Reshaping a helical minibinder against the bacterial arginine repressor

The starting design is an 81-residue helical minibinder that lays its first and fourth helices against a largely helical face of the bacterial arginine repressor. All structures and effects on binding here are computed predictions, and none has been measured.

Target sequence: MGKKKLRHQRIRNLIQSQVISSQHVLLRELTKEGLKISQATLSRDLNELGVVKIRTKNGQYRYVETKESESLTVQTWLEKELLAFLNEYVTVGNLVVLKTSSGNASGVAKSLDEVHWPEVVGTVAGDDTILVITRTKKDAANVMKKIKLIAG

Starting design: SLERRFRRRWAESGAANLGRDPRERNPAIRDDPEYRGLLRRKRRAIRGMQRSLDDPAAFDRHQDAFIRATRALTARYKASQ

Modelled complex:
Amino acid sequence: MGKKKLRHQRIRNLIQSQVISSQHVLLRELTKEGLKISQATLSRDLNELGVVKIRTKNGQYRYVETKESESLTVQTWLEKELLAFLNEYVTVGNLVVLKTSSGNASGVAKSLDEVHWPEVVGTVAGDDTILVITRTKKDAANVMKKIKLIAG
Amino acid sequence: SLERRFRRRWAESGAANLGRDPRERNPAIRDDPEYRGLLRRKRRAIRGMQRSLDDPAAFDRHQDAFIRATRALTARYKASQ
Repeated sequence: MGKKKLRHQRIRNLIQSQVISSQHVLLRELTKEGLKISQATLSRDLNELGVVKIRTKNGQYRYVETKESESLTVQTWLEKELLAFLNEYVTVGNLVVLKTSSGNASGVAKSLDEVHWPEVVGTVAGDDTILVITRTKKDAANVMKKIKLIAG
Repeated sequence: SLERRFRRRWAESGAANLGRDPRERNPAIRDDPEYRGLLRRKRRAIRGMQRSLDDPAAFDRHQDAFIRATRALTARYKASQ
């Protein structure tokens, strides 16, 4: 792996594992790992990696890759849809059955597919019902736990 | 943008539900002034979201009002069972 590729991987690892709120903090953390680079080099690296600074729920800032920023957006919108439209939910074996307001199942299911939870193999939506398909009872329980944390 | 696409989908989903909720046909609920007030707030919020697709702050305010009204309607319906 070339020096630039290794440096880029270190930057990805840091921003993924820590809340880094400024380029100065990121440079300091990289120095702790033995990488001595200029702020200009770091700025070019962030641009090449597609790293952006986003505002978190707490009002703090953190660096994320553009893909992660989109993932956080999708998660936020799923949470709003569950709060607004989810009426009932229950597990049946490896299925999670979600009951929604009339006409809202397909929108909620689409958002659930877009969040790409690893437990979810897929979804089927009718007018007011979503079948969330998982591989195992344990995966269904994990999905149920995630939904309960959002919707109560 | 991704955010705007979500706002459009959300506003359209809310509009598709107007008049389709079978709970609005229950006389014990339909004629309740508090339920009808919540339903008016829900409808106003939907219109607000539809008009605010390019104004995220205004959209968020209308979306929050929609969520609050919808949850209150559901809670009131569950209590009537």

The binder's Phe6, Arg7, Trp10, Phe59 and Gln63 gather around the target's Trp77, while its Trp10 and Phe66 cover the target's Ala84 and Phe85. Polar contacts ring this patch, including salt bridges from the binder's Arg9 and Arg20 to the target's Glu114 and Asp127. Each new design is made from the best one so far, the working design, and compared with it. Substitutions are always in the binder.

The first design combines Phe6Val, Arg20Gln, Arg71Lys and Lys78His. Phe6 lies against the target's Thr73, Val74 and Trp77, Arg20 pairs with its Asp127, and Arg71 and Lys78 hydrogen-bond to its backbone at Leu83 and Asn87. In the prediction, this variant looks like a far worse binder than the start and is dropped. It has no reliable placement on the target. Losing an aromatic ring and a salt bridge together could explain that, but no one substitution can be blamed.

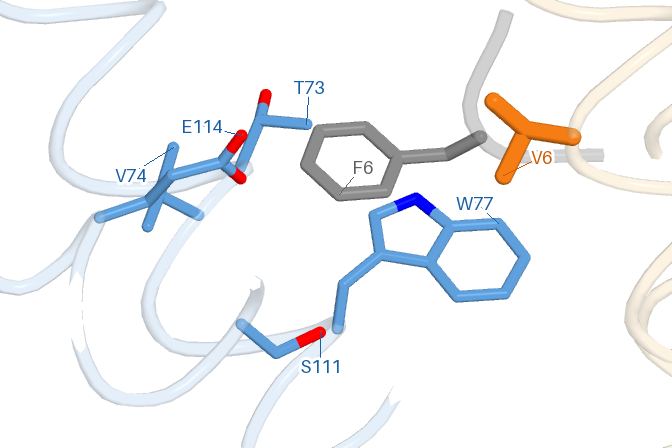
Phe6Val near the target's Thr73, Val74 and Trp77, with the old side chain in gray, the new one in orange and target residues in blue. The close-ups each come from a single predicted structure, whose polar contacts are dashed; the description keeps to bonds found in a majority of the models.

The next design carries Trp10Phe, Gly14Ile, Asp31Arg and Ser52Ala. Trp10 spans the target's Trp77, Lys80, Glu81, Ala84 and Phe85, while the other three make no steady contact. The set is predicted to outperform the start and becomes the working design. Phe10 keeps the old contacts except Lys80, Ile14 reaches the target's Phe85, and the binder's Asp64 gains a salt bridge to the target's Lys80. Arg31 and Ala52 stay clear of the interface. Replacing glycine may both steady the helix and add nonpolar cover, though the credit belongs to the set as a whole.

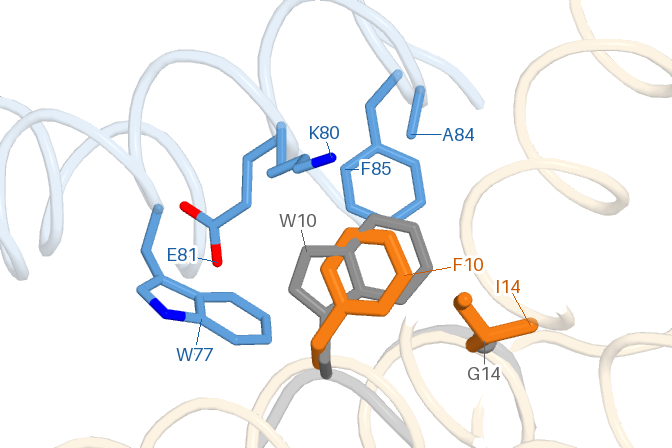
Trp10Phe and Gly14Ile with the target's Trp77, Lys80, Glu81, Ala84 and Phe85.

Thr70Val changes a fourth-helix residue that only grazes the target's Ala84. Per the model, it probably enhances recognition of the target, and it is kept. Valine makes just as little contact, but the binder's Phe10 now meets the target's Lys80 and its Ser13 meets Phe85, while some hydrogen bonds at the rim shift or disappear. Swapping a hydroxyl for a methyl may suit the edge of this nonpolar patch.

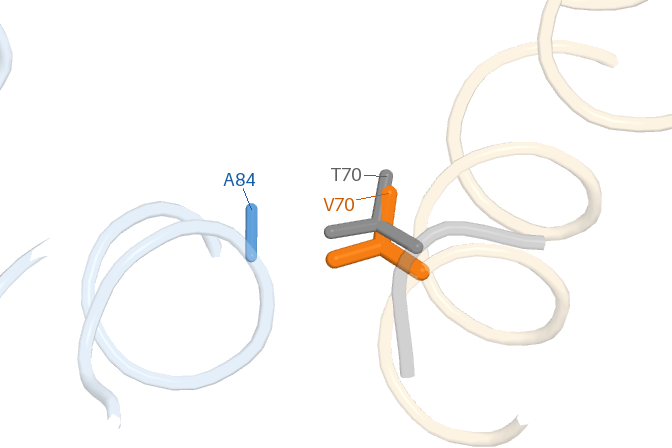
Thr70Val beside the target's Ala84.

Arg7Met replaces an arginine that lies against the target's Trp77. The variant looks like neither a better nor a worse binder in the prediction, so Arg7 stays. Methionine still rests on the tryptophan, although the binder's Glu3 loses its hydrogen bonds to the target's Thr73 and Trp77. A long, flexible chain seems able to do this job without a positive charge.

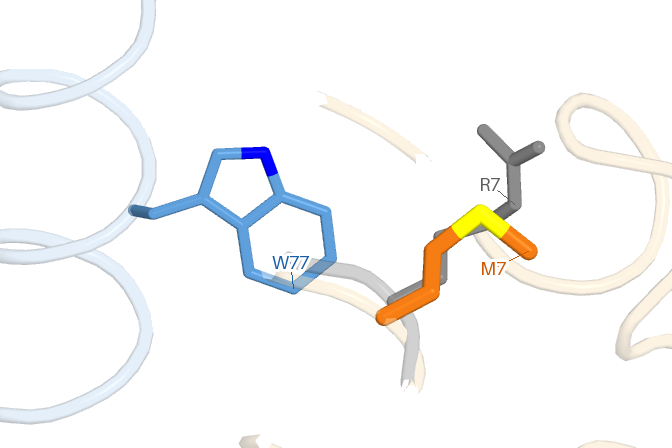
Arg7Met against the target's Trp77.

Ala11Leu alters a first-helix position with no steady target contact. It is predicted to outperform the working design and is carried forward. Leucine does not reach the target either, and the binder's Phe66 even loses touch with the target's Ala84, so the contacts do not explain the gain. Better packing within the binder is one possibility.

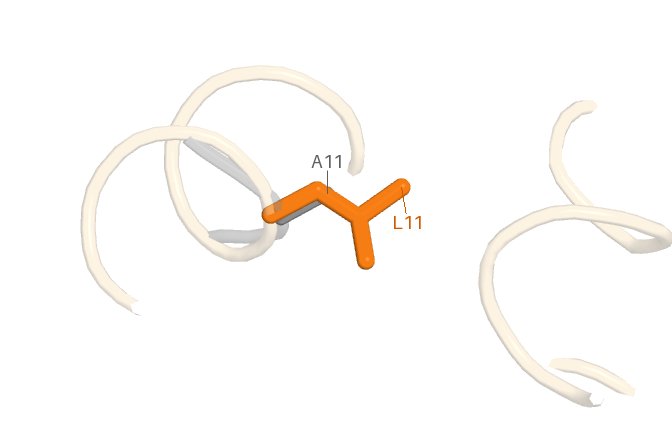
Ala11Leu, with no target residue close enough to be drawn.

Phe10Pro, Arg20Gln, Phe66Tyr and Lys78Gly come together. Phe10 covers the target's patch from Trp77 to Phe85, Arg20 contacts its Ser102 and Asp127, Phe66 rests on its Phe85, and Lys78 now just brushes its Asn87 and Glu88. The model suggests that the set severely impairs recognition, and it is discarded. No dependable complex emerges. Proline is a natural suspect, since it removes the ring and interrupts helical hydrogen bonding, but the other substitutions may contribute.

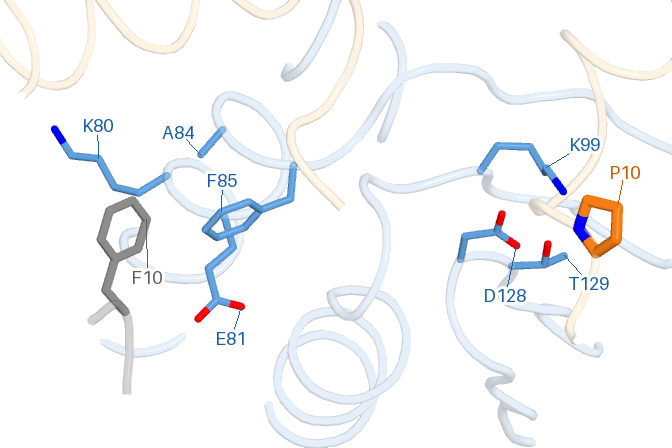
Phe10Pro laid onto the earlier design's pose, near the target's Lys80, Glu81, Ala84 and Phe85.

Lys78Arg takes up that same lysine, at the fringe by the target's Asn87 and Glu88. The variant looks about as good a predicted binder as the working design, which is unchanged. Arginine does hydrogen-bond to the backbone of the target's Asn87. A bond this peripheral probably gains little over the bonds both partners could make with water.

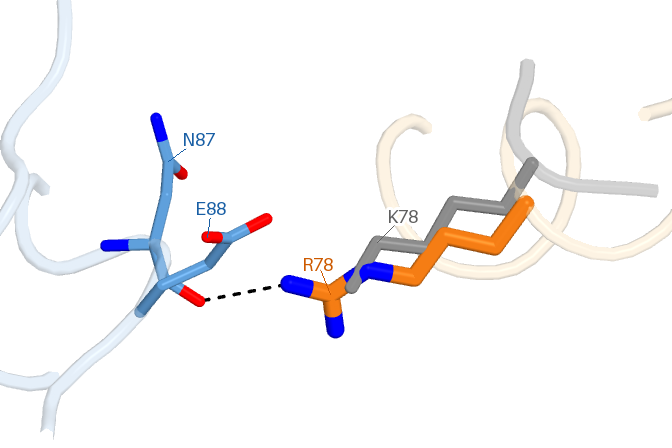
Lys78Arg beside the target's Asn87 and Glu88.

Phe59Asn replaces the ring that the fourth helix sets against the target's Trp77. It is predicted to underperform the working design by a wide margin and is not kept. The binder shifts position, Asn59 hydrogen-bonds to the backbone of the target's Lys53, and contacts from the binder's Glu3 to the target's Thr73 and from its Ser13 to Phe85 are lost. A small polar amide presumably cannot cover the tryptophan, and that packing seems to help fix the whole binder's orientation.

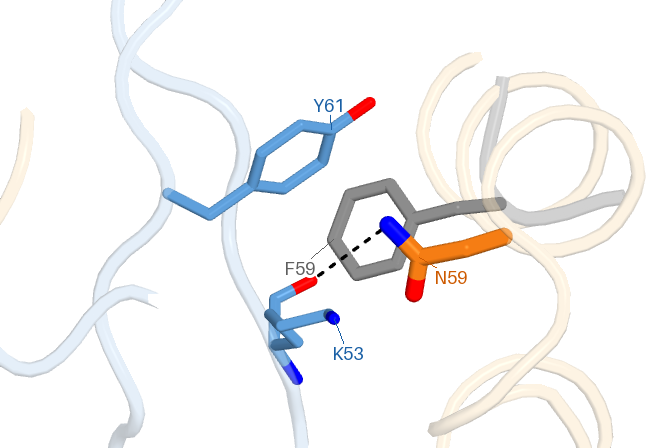
Phe59Asn with the target's Lys53 and Tyr61, the old binder laid onto the new pose.

Leu2Arg, Phe6Ala, Ser13Glu and Asn17Arg run along the first helix. Leu2 touches the target's Glu70 and Thr73, Phe6 its Thr73, Val74 and Trp77, Ser13 its Phe85 and Asn104, and Asn17 the backbone of its Ser102. Per the model, recognition probably suffers badly, and the set is dropped. The binder finds no convincing position. Stripping nonpolar surface from one end while adding charges farther along is a plausible cause, though the effects cannot be separated.

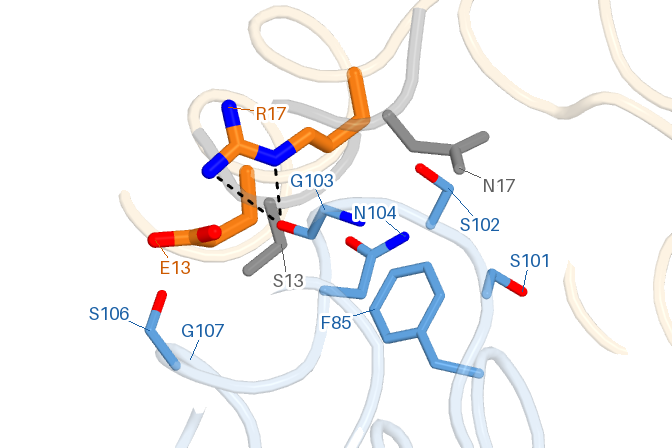
Asn17Arg and Ser13Glu near the target's Phe85, Ser102, Gly103 and Asn104.

Ser13Gln lengthens a residue that touches the target's Phe85 and hydrogen-bonds through its own backbone to the target's Asn104. The computed variant looks neither better nor worse as a binder, and Ser13 remains. Glutamine keeps both interactions and also reaches the target's Glu81 and Gly107. There appears to be room here, but filling it with a flexible polar chain brings no evident benefit.

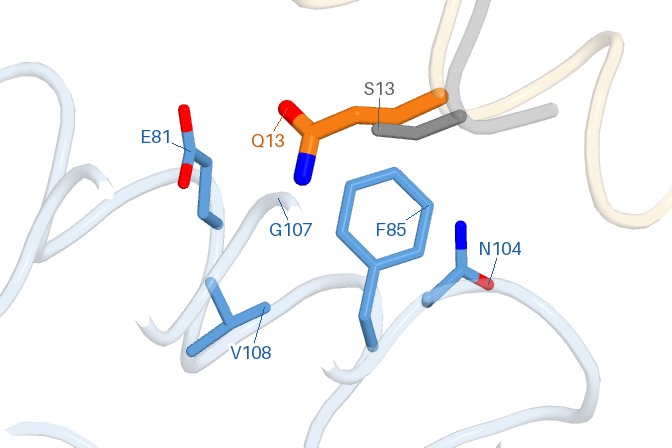
Ser13Gln among the target's Glu81, Phe85, Asn104 and Gly107.

Arg71Glu reverses the charge of a residue that lies on the target's Leu83 and hydrogen-bonds to the backbone of both Leu83 and Ala151. Its predicted standing is far below the working design, so Arg71 stays. The variant cannot be placed with confidence. Arginine can donate hydrogen bonds to backbone carbonyls, whereas glutamate is shorter and would face those oxygens with a negative charge, which likely accounts for the loss.

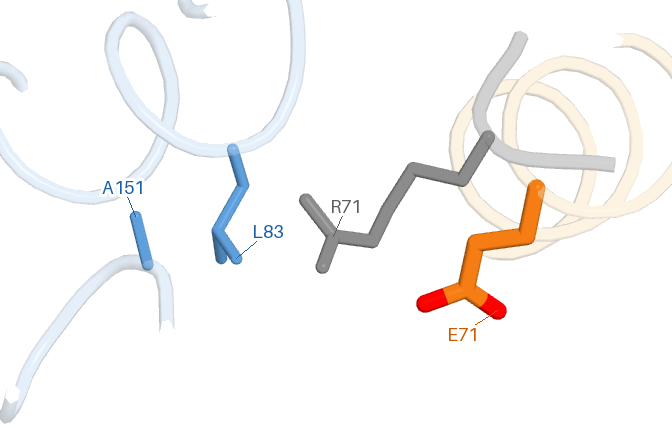
Arg71Glu laid onto the earlier design's pose, by the target's Leu83 and Ala151.

Phe10Tyr adds a hydroxyl to the ring contacting the target's Trp77, Lys80, Glu81, Ala84 and Phe85. According to the model, it probably leaves recognition intact, and Phe10 is retained. Tyrosine gives up Ala84 but keeps the other contacts and hydrogen-bonds to the backbone of the target's Lys80. Tryptophan, phenylalanine and tyrosine all sit here in the modelled complexes, suggesting that the aromatic face matters more than the extra bond.

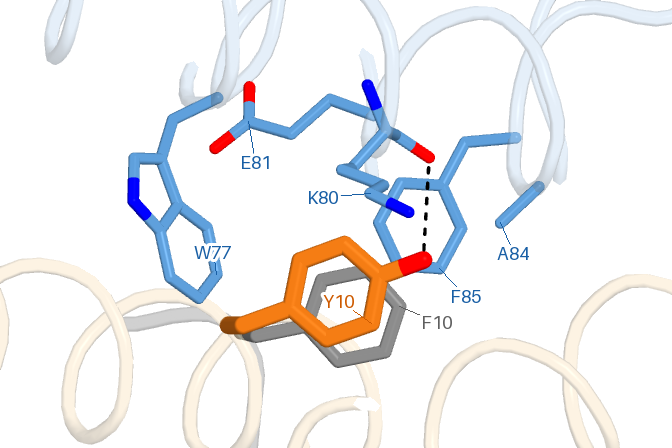
Phe10Tyr with the target's Trp77, Lys80, Glu81, Ala84 and Phe85.

Ile67Ala trims a side chain that lies across the target's Lys80, Leu83 and Ala84. The variant looks like a worse binder in the prediction and is set aside. Alanine makes no steady contact. The binder's Asp64 also loses its salt bridge to the target's Lys80, and its Arg71 loses the hydrogen bond to Leu83, although its Gln63 gains one to Lys80. Isoleucine's bulk probably supplies packing and supports the polar contacts on either side.

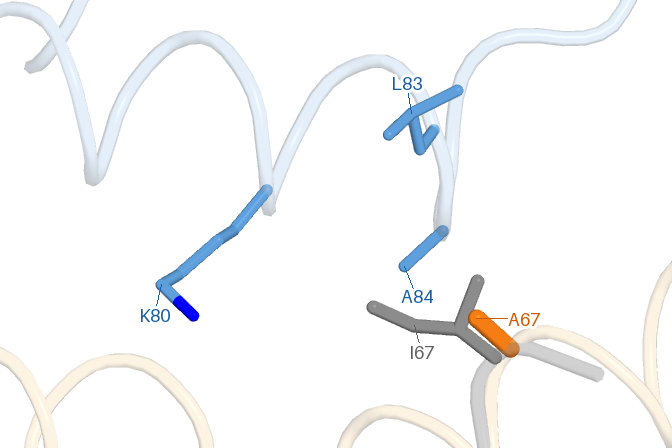
Ile67Ala opposite the target's Lys80, Leu83 and Ala84.

Leu2Phe, Arg9Ala, Phe10Val and Ile14Leu are made together. Leu2 touches the target's Glu70 and Thr73, and Phe10 and Ile14 share its Phe85. Arg9 bonds to the target's Ser111 and Glu114 despite lying against its like-charged Lys110. The set is predicted to underperform the working design heavily and is dropped. No trustworthy binding arrangement is found. Losing Arg9's polar bonds along with the central ring seems the likeliest cause, but neither is tested alone.

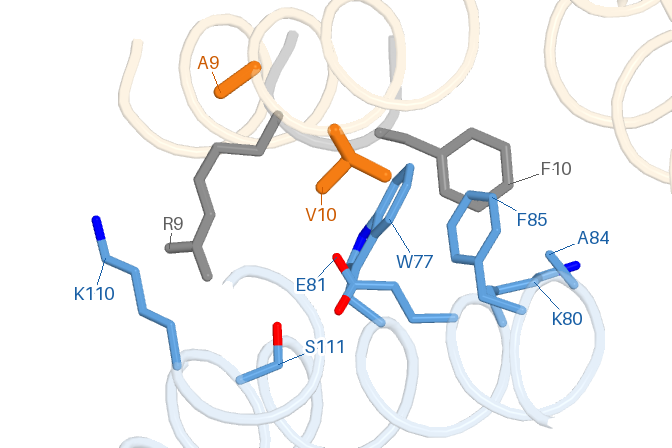
Phe10Val and Arg9Ala laid onto the earlier design's pose, with the target's Trp77, Phe85, Lys110 and Ser111.

Thr74Asn changes a residue in only glancing contact with the target's Asn87. The model suggests recognition is probably unaffected, and Thr74 stays. Asparagine is equally marginal, so the target likely has little means of distinguishing these two small polar side chains.

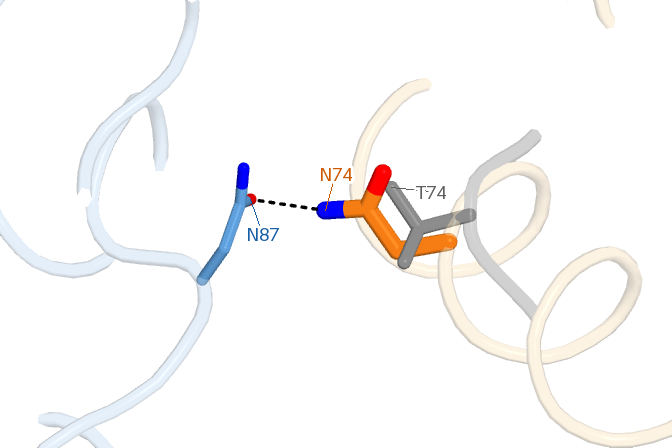
Thr74Asn near the target's Asn87.

Arg7Leu returns to the arginine resting on the target's Trp77. This variant looks like a much worse predicted binder and is not adopted. It yields no reliable complex to inspect. Since methionine is tolerated, lost charge alone is an unlikely explanation. Shorter, branched leucine may be unable to lie along the tryptophan as arginine and methionine can.

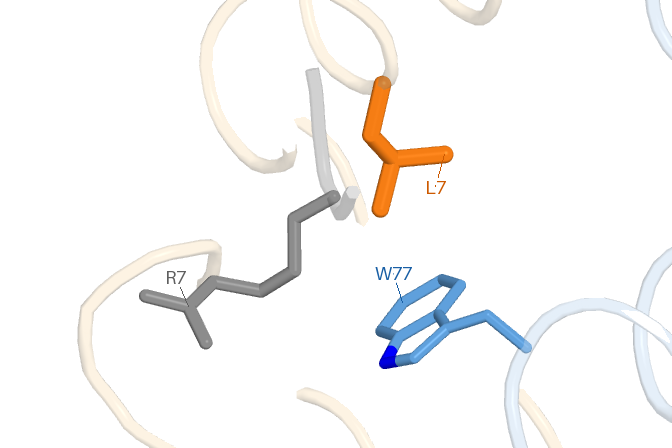
Arg7Leu laid onto the earlier design's pose, beside the target's Trp77.

Asn17Gln extends an amide that hydrogen-bonds to the backbone of the target's Ser102. It is predicted to match the working design, so Asn17 is retained. Glutamine instead hydrogen-bonds to the target's Asn104 and touches its Phe85, apparently trading one rim interaction for others of similar worth.

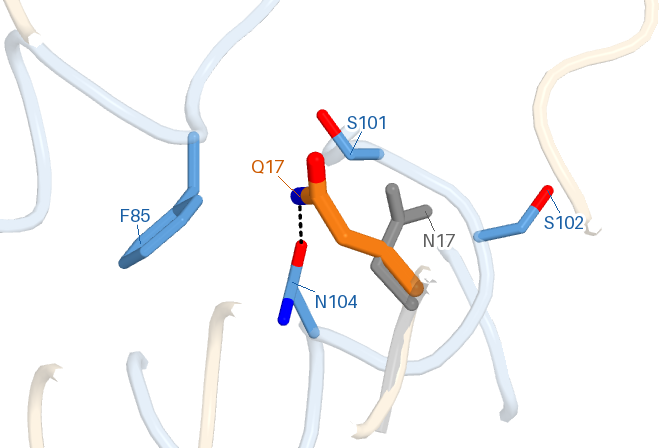
Asn17Gln near the target's Phe85, Ser102 and Asn104.

The best design overall is the one reached with Ala11Leu, which also carries Trp10Phe, Gly14Ile, Asp31Arg, Ser52Ala and Thr70Val. It is predicted to bind far better than the start, with a confidently modelled interface.

Final design: SLERRFRRRFLESIAANLGRDPRERNPAIRRDPEYRGLLRRKRRAIRGMQRALDDPAAFDRHQDAFIRAVRALTARYKASQ

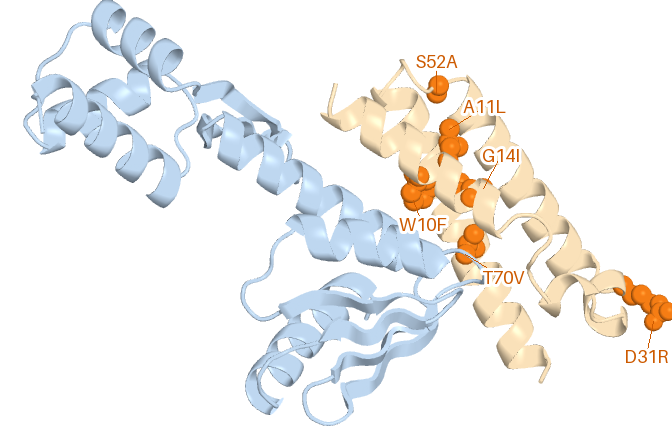
The final complex, with the target in pale blue, the binder in pale orange and the side chains that differ from the start as orange spheres.

The predictions favor a binder that covers the target's Trp77, Leu83, Ala84 and Phe85 with well-fitted, largely nonpolar side chains. On the binder, that means phenylalanine at 59, an aromatic ring at 10, a bulky aliphatic residue such as isoleucine at 67, and a long unbranched chain at 7. Phe6, Ile14 and Phe66 complete this surface, though none is tested alone. Valine at 70 and leucine at 11 are also favored despite little or no direct contact.

Around that core, the predictions favor arginine at binder position 71, facing the target's backbone carbonyls. The best design also pairs its Arg9 with the target's Glu114, its Arg20 with Asp127, and its Asp60 and Asp64 with Lys80, although their separate worth is unknown. Binder positions 13, 17, 74 and 78 accept the similar polar residues tried without predicted gain. The substitutions to avoid are a small polar residue at 59, an acid at 71, leucine at 7 and alanine at 67, and sets that remove the ring at 6 or 10 also fare badly in the model.